The target is the cyanophage baseplate Pam3 plug gp18 domain-containing protein from Alcaligenaceae.

Target sequence: MRQIPLSLDPNQSLGVVLGGQNCKIRLAQRSTGLYLDLFVNDAPVVQSVLCRDRVKIVRGEHLGFVGELVFIDRFGRLDPDYSGLTGRFALVYIEAHEL

Starting minibinder: GLSLLIEQYRNYYDKDGEKIGMYAVQLLQKDDGSYRVRIYKKSDPNLDINQPEESMKNAELVKDVDLDVDDEEEAEEAYQRFAEEVMN

Co-folded model of the target and the binder:
Amino acid sequence: MRQIPLSLDPNQSLGVVLGGQNCKIRLAQRSTGLYLDLFVNDAPVVQSVLCRDRVKIVRGEHLGFVGELVFIDRFGRLDPDYSGLTGRFALVYIEAHEL
Amino acid sequence: GLSLLIEQYRNYYDKDGEKIGMYAVQLLQKDDGSYRVRIYKKSDPNLDINQPEESMKNAELVKDVDLDVDDEEEAEEAYQRFAEEVMN
């Protein structure tokens, strides 16, 4: 498993290599929760997924991503929000062989 | 050659909460396996965090340092310290 570095900005974008895949992740905080977009090699894999604690984000729905993304509340069982993205709420990449 | 491992894009703001522009913060790996951090800055409040590559074209390079670290975990920790330093 690998923790993806995030910031405390309610709207943020990052590029990161995950399992040899060139990934882009966008996070947007809305009134209803934290939402995630995932792109692999600039092609969308998932868009506007509501992030929930310990709930798989990709769920194997797309052939364009190997592995999984999940948020973990390190201090409890709350769904993530932008104010805790540098400590409490960890975005974790799980390699396919670890699933 | 340089391989891009992580790149974070962030808006930055003045003391009144008004957007000034964006940073791009990069963790890179050199061909010999060692690590480097680069930070770009662009002052334009109209930059689009959802179009960050286009937004940051011709951005000013404000940091370019080789890391003295033994592995990727240490490199990521150092990268985060640099990112925090410039992102307010």

All structures and binding outcomes here are computed predictions, and none comes from a laboratory measurement.

What does p.Ile6Lys do in the binder's first strand, where isoleucine rests against target Pro5? The variant ranks far worse than the start and is dropped. It has no reliable bound pose, so we can only infer that a charged side chain suits the nonpolar proline ring poorly.

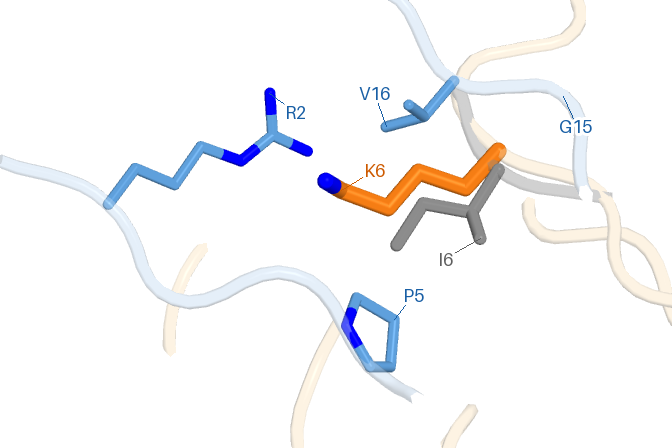
Here p.Ile6Lys is laid onto the earlier design's pose, with the old side chain gray, the new one orange, and target Arg2, Pro5, Gly15 and Val16 blue. Dashes in these pictures mark polar contacts in a single prediction; the text follows the consensus of the predictions, so the two can differ.

How about p.Tyr9Trp, where the binder's tyrosine lies against target Ser13 and their backbones share a hydrogen bond? This replacement is predicted to be helpful and is carried forward. Tryptophan keeps both interactions and also reaches target Leu14, so its larger ring probably covers more of the target strand.

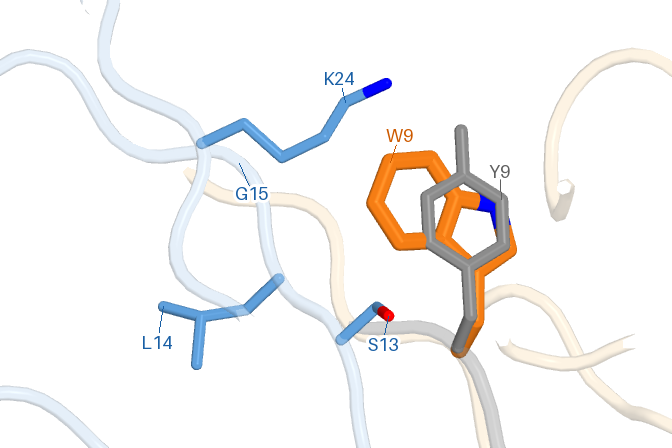
The p.Tyr9Trp site is shown with target Ser13, Leu14, Gly15 and Lys24.

What happens with p.Asp71Thr, at a binder loop position with no lasting target contact? The ranking hardly moves, and Asp71 stays. Threonine finds no steady partner either, which may be why losing the charge matters little.

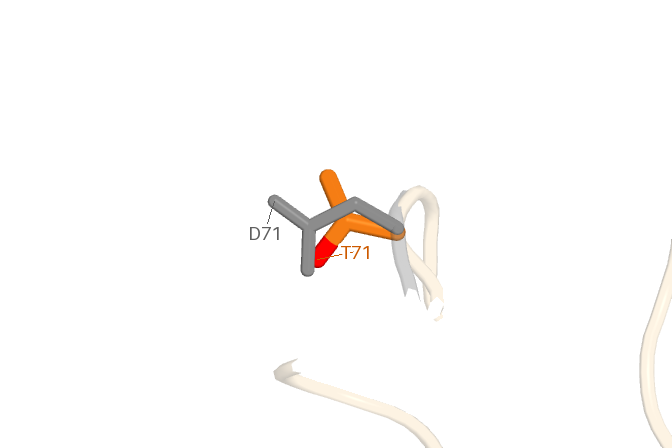
The p.Asp71Thr site has no target residue close enough to draw.

In the binder's second helix, Glu76 forms a salt bridge with target Arg2, so what comes of shortening it through p.Glu76Asp? The replacement is predicted to be harmless, but is not kept. Aspartate preserves the bridge, and binder Tyr79 now meets target Pro5 without evident benefit. Either acid apparently reaches the arginine.

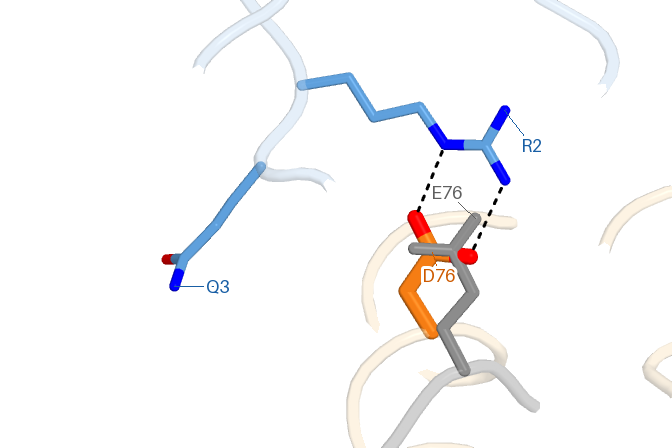
Target Arg2 and Gln3 appear beside p.Glu76Asp.

What about p.Ile49Thr, in a binder loop where isoleucine leans on target Asn11 and Gln12 and its backbone hydrogen-bonds to target Ser13? It ranks about level with the best design so far, which keeps Ile49. Threonine only grazes target Ser13, suggesting that the lost contacts can be spared.

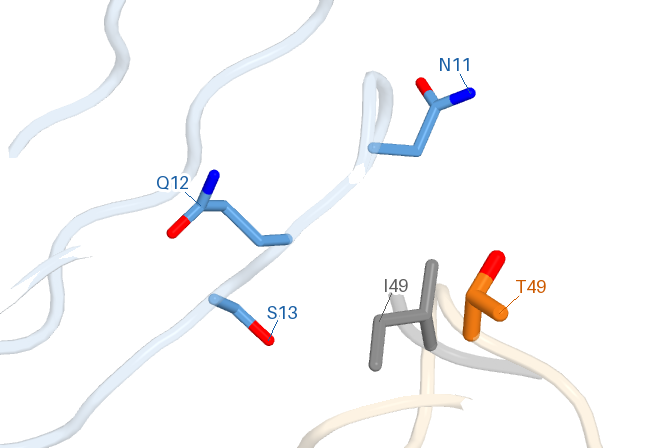
This view shows p.Ile49Thr with target Asn11, Gln12 and Ser13.

Binder Leu4 just brushes target Val17, so how does p.Leu4Phe fare? It makes no appreciable difference and is left behind. Phenylalanine makes the same glancing contact, and its ring seems to find nothing more to cover.

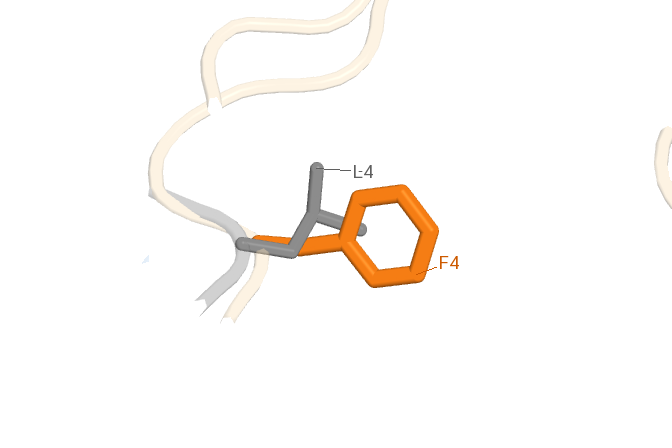
The p.Leu4Phe replacement is drawn without target residues.

What follows from p.Leu5Gly, which removes the side chain from a binder residue whose backbone pairs with target Val17? The variant is expected to bind about as well, and Leu5 stays. Glycine makes the same backbone hydrogen bond, so the side chain appears to contribute little.

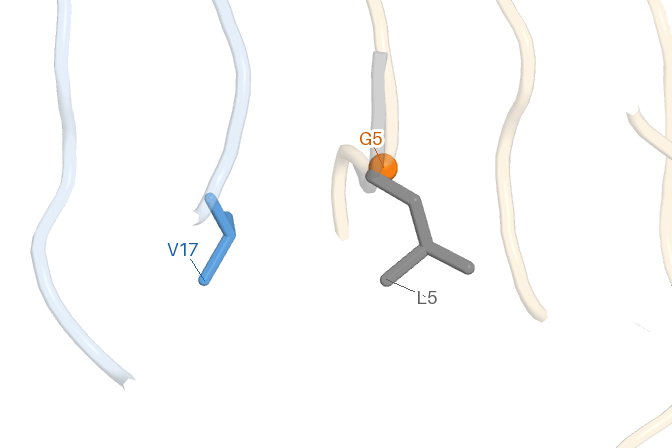
Target Val17 is shown next to p.Leu5Gly.

How does p.Pro52Asn play out in the binder's first helix, where proline lightly touches target Ser13? It ranks worse and is discarded. Asparagine hydrogen-bonds to target Ser13 and Lys24, but binder Glu53 loses its salt bridge to that lysine. The new bonds plausibly fail to repay the lost charge pair.

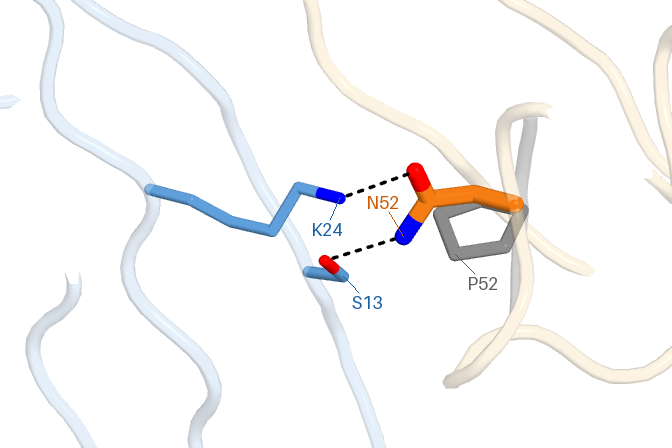
The p.Pro52Asn site appears with target Ser13 and Lys24.

Binder Tyr13, in the first strand, hydrogen-bonds to target Asp9, so what should we expect of p.Tyr13Arg? This variant is expected to be a stronger binder and becomes the best design so far. Arginine forms a salt bridge with the aspartate, while binder Tyr79 gains contact with target Pro5. The pairing of opposite charges is the likeliest reason.

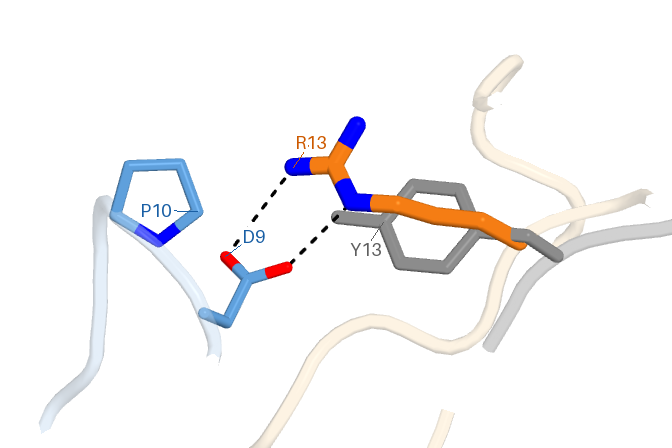
Target Asp9 and Pro10 are drawn alongside p.Tyr13Arg.

What of p.Lys41Tyr, in the binder's third strand, where lysine has no steady partner on the target? It ranks better and is kept. Tyrosine has no such partner either, though binder Gln80 now settles against target Pro5. The effect may be indirect, and the contacts do not clearly explain it.

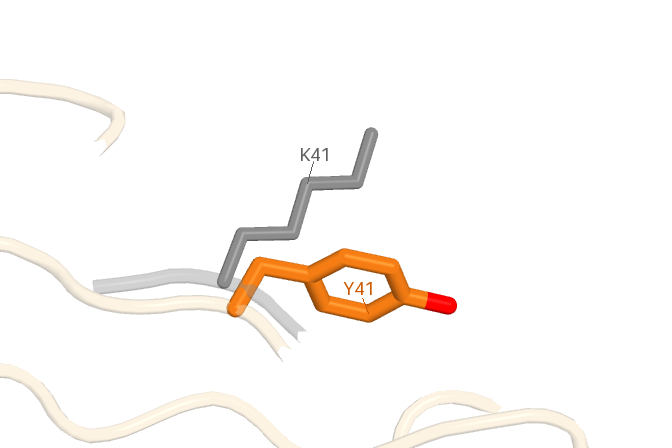
No target residue lies near enough to appear with p.Lys41Tyr.

How does p.Ile49His fare at the binder loop residue that touches target Asn11, Gln12 and Ser13? It is predicted to be very harmful, so Ile49 remains. Histidine retains only the contact with target Asn11, and binder Asn50 stops resting on target Arg26. Since threonine gives up contacts here harmlessly, the trouble may be shape: a ring could disturb a loop that accommodates beta-branched side chains.

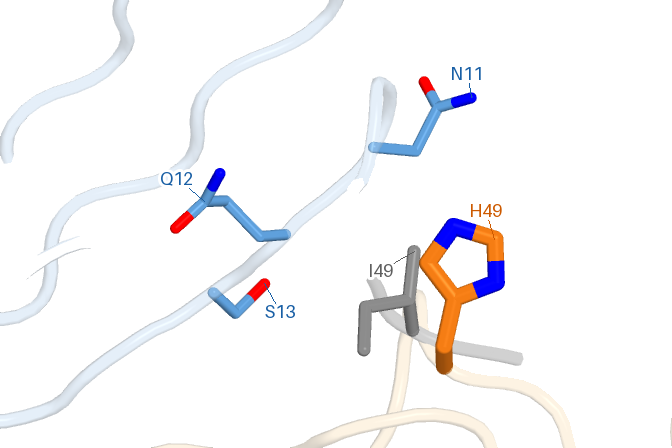
This close-up shows p.Ile49His with target Asn11, Gln12 and Ser13.

What if p.Leu5Glu puts a charge where the binder's backbone pairs with target Val17? The ranking is essentially unchanged, and the replacement is not adopted. The backbone bond persists, although binder Gln80 loses touch with target Pro5. As with glycine, the main chain seems to do the work.

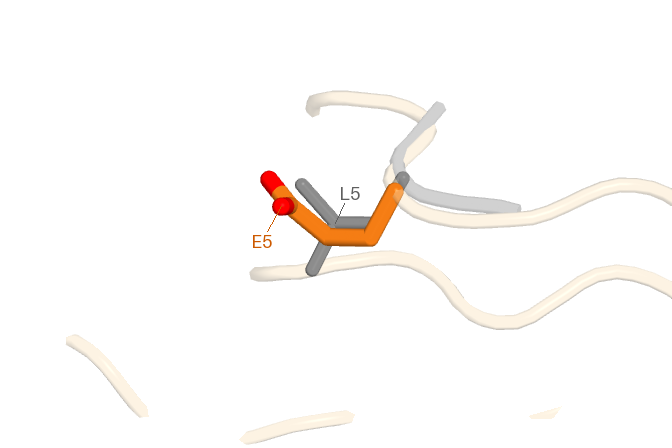
The p.Leu5Glu site is pictured with no target residue in range.

What does p.Leu4Ile do at the binder's faint contact with target Val17? It is predicted to be harmless, and Leu4 is retained. Isoleucine also merely skims the valine, as we might expect at the rim of an interface.

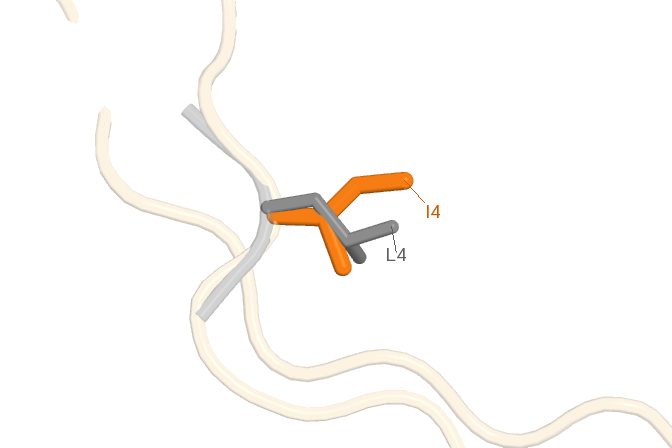
The p.Leu4Ile replacement appears without target neighbours.

Binder Gln8 lies against target Pro5 and hydrogen-bonds to its backbone, so what happens with p.Gln8Met? The variant is expected to be a much weaker binder and is dropped. Its placement on the target is too uncertain to read contacts from. Methionine is similar in size but lacks the amide, which points to the hydrogen bond as the likely loss.

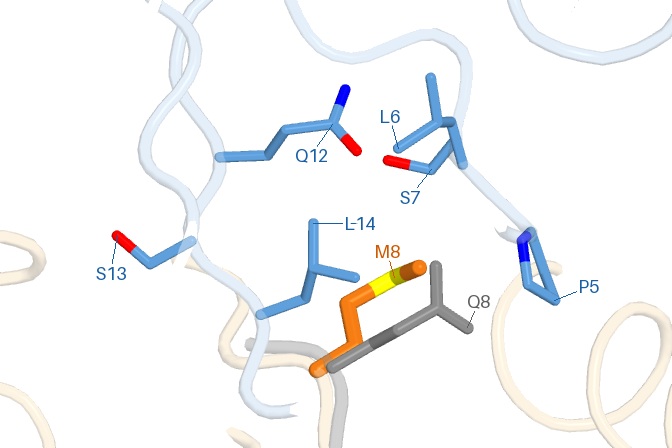
Target Pro5, Leu6, Ser7, Gln12, Ser13 and Leu14 are drawn around p.Gln8Met.

What is the effect of p.Arg13Ala, at the binder's salt bridge with target Asp9? It ranks far worse, so Arg13 stays. Alanine makes no lasting target contact, and packing is also lost between binder Asn50 and target Arg26, and between binder Gln80 and target Pro5. The order of arginine, then tyrosine, then alanine suggests that the aspartate rewards a charge partner most and a hydrogen bond next.

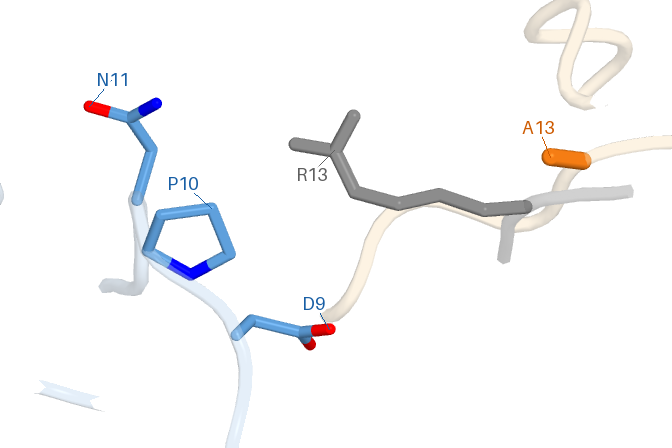
The p.Arg13Ala site is shown with target Asp9, Pro10 and Asn11.

How about p.Tyr79Met, where the binder's second helix meets target Pro5? The replacement is predicted to be helpful and joins the best design so far. Methionine still touches the proline, while binder Gln8 and Gln80 stop packing against it and Gln80 gains a hydrogen bond to the backbone of target Leu6. A slimmer, flexible side chain may let the helix sit more favorably.

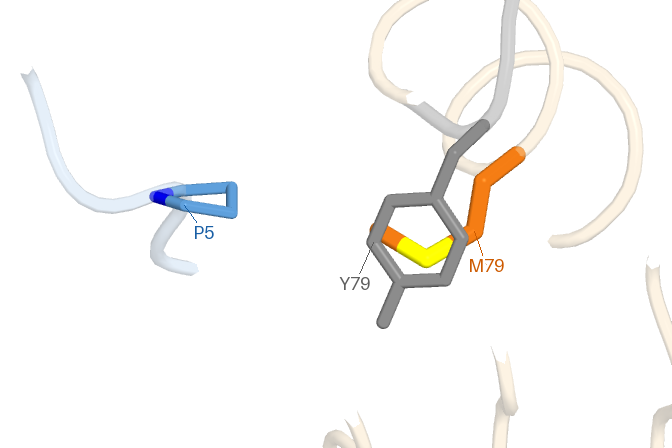
Target Pro5 appears beside p.Tyr79Met.

What comes of p.Glu76Thr, which changes the binder acid paired with target Arg2? This variant ranks better and is carried forward. Threonine trades the salt bridge for contact with target Pro5, and binder Gln80 returns to that ring too. Given that aspartate keeps the bridge without gain, packing around the proline seems worth more at this position.

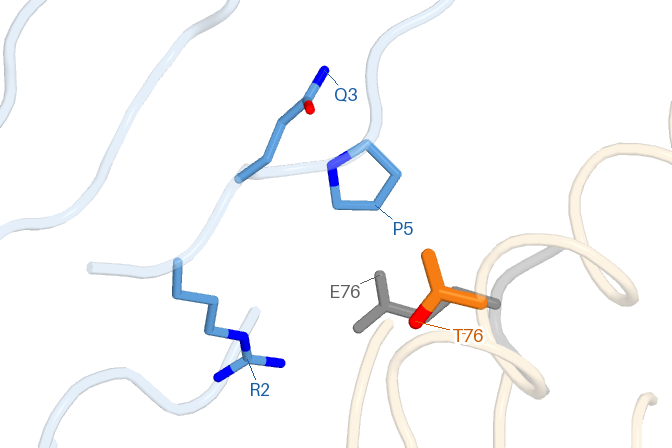
This view shows p.Glu76Thr with target Arg2, Gln3 and Pro5.

Binder Gln80 now touches target Pro5 and hydrogen-bonds to the backbone of target Leu6, so how does p.Gln80Met fare? It ranks about the same, and glutamine stays. Methionine keeps only the proline contact, suggesting that this hydrogen bond is more dispensable than that of binder Gln8.

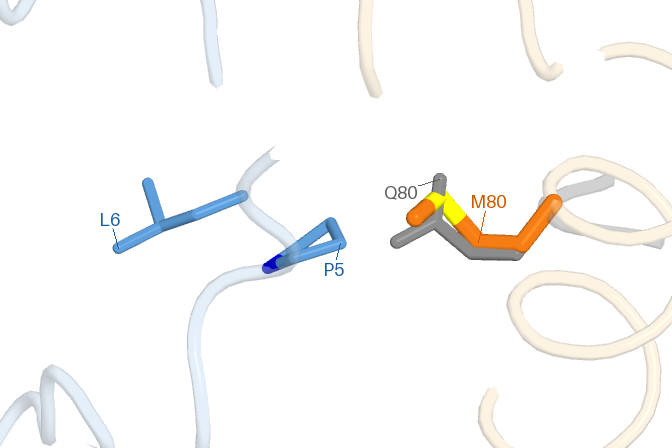
Target Pro5 and Leu6 are drawn with p.Gln80Met.

What does p.Leu5Met do at the binder's backbone pairing with target Val17? It is predicted to be harmless and is not taken up. The hydrogen bond survives, as with glycine and glutamate, again implying that the side chain matters little.

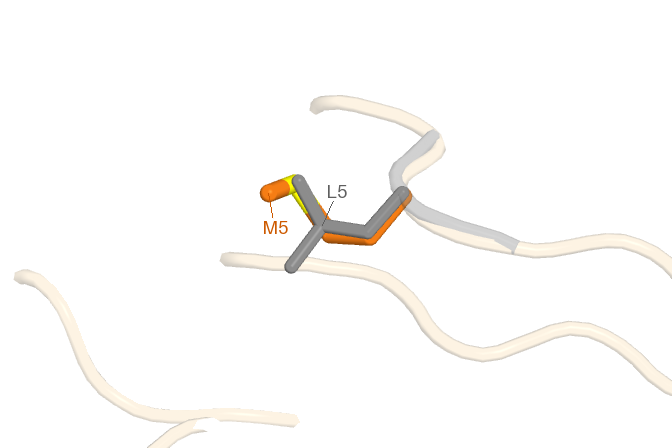
The p.Leu5Met site is shown with no target residue near enough to include.

The best design overall carries p.Tyr9Trp, p.Tyr13Arg, p.Lys41Tyr, p.Glu76Thr and p.Tyr79Met. It ranks far better than the start, and its interface is predicted with confidence.

Final sequence: GLSLLIEQWRNYRDKDGEKIGMYAVQLLQKDDGSYRVRIYYKSDPNLDINQPEESMKNAELVKDVDLDVDDEEEATEAMQRFAEEVMN

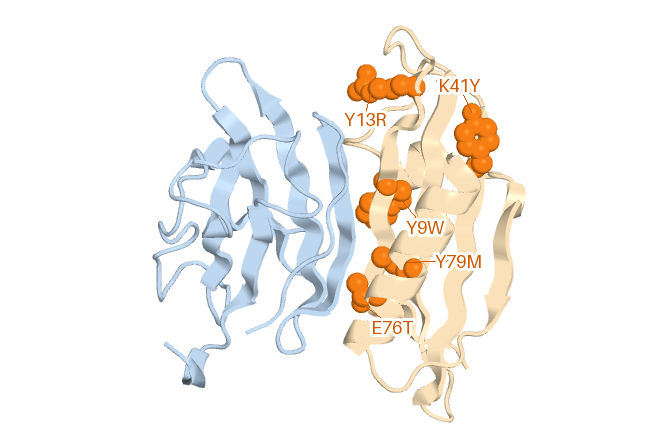
The whole final complex has the target in pale blue, the binder in pale orange, and side chains that differ from the start as orange spheres.

What, then, does this target want? The predictions favor a binder strand whose backbone at positions 5, 7 and 9 pairs with target Val17, Gly15 and Ser13. Along it, they favor a hydrogen-bonding amide at position 8 for the backbone of target Pro5, a large aromatic ring at 9 over the target strand, and a positive charge at 13 facing target Asp9.

Around target Pro5, they favor packing from binder Ile6, Thr76, Met79 and either glutamine or methionine at 80. In the final model, binder Glu53 and Glu72 supply acids for target Lys24 and Arg2. Binder Tyr41 is preferred for unclear reasons, while positions 4, 5 and 71 tolerate every replacement tried.

The predictions argue against giving the binder a lysine at 6, a methionine in place of the amide at 8, an alanine that cannot reach from 13, or a histidine at 49. They also disfavor asparagine at 52, whose new hydrogen bonds come with the loss of the neighbouring salt bridge.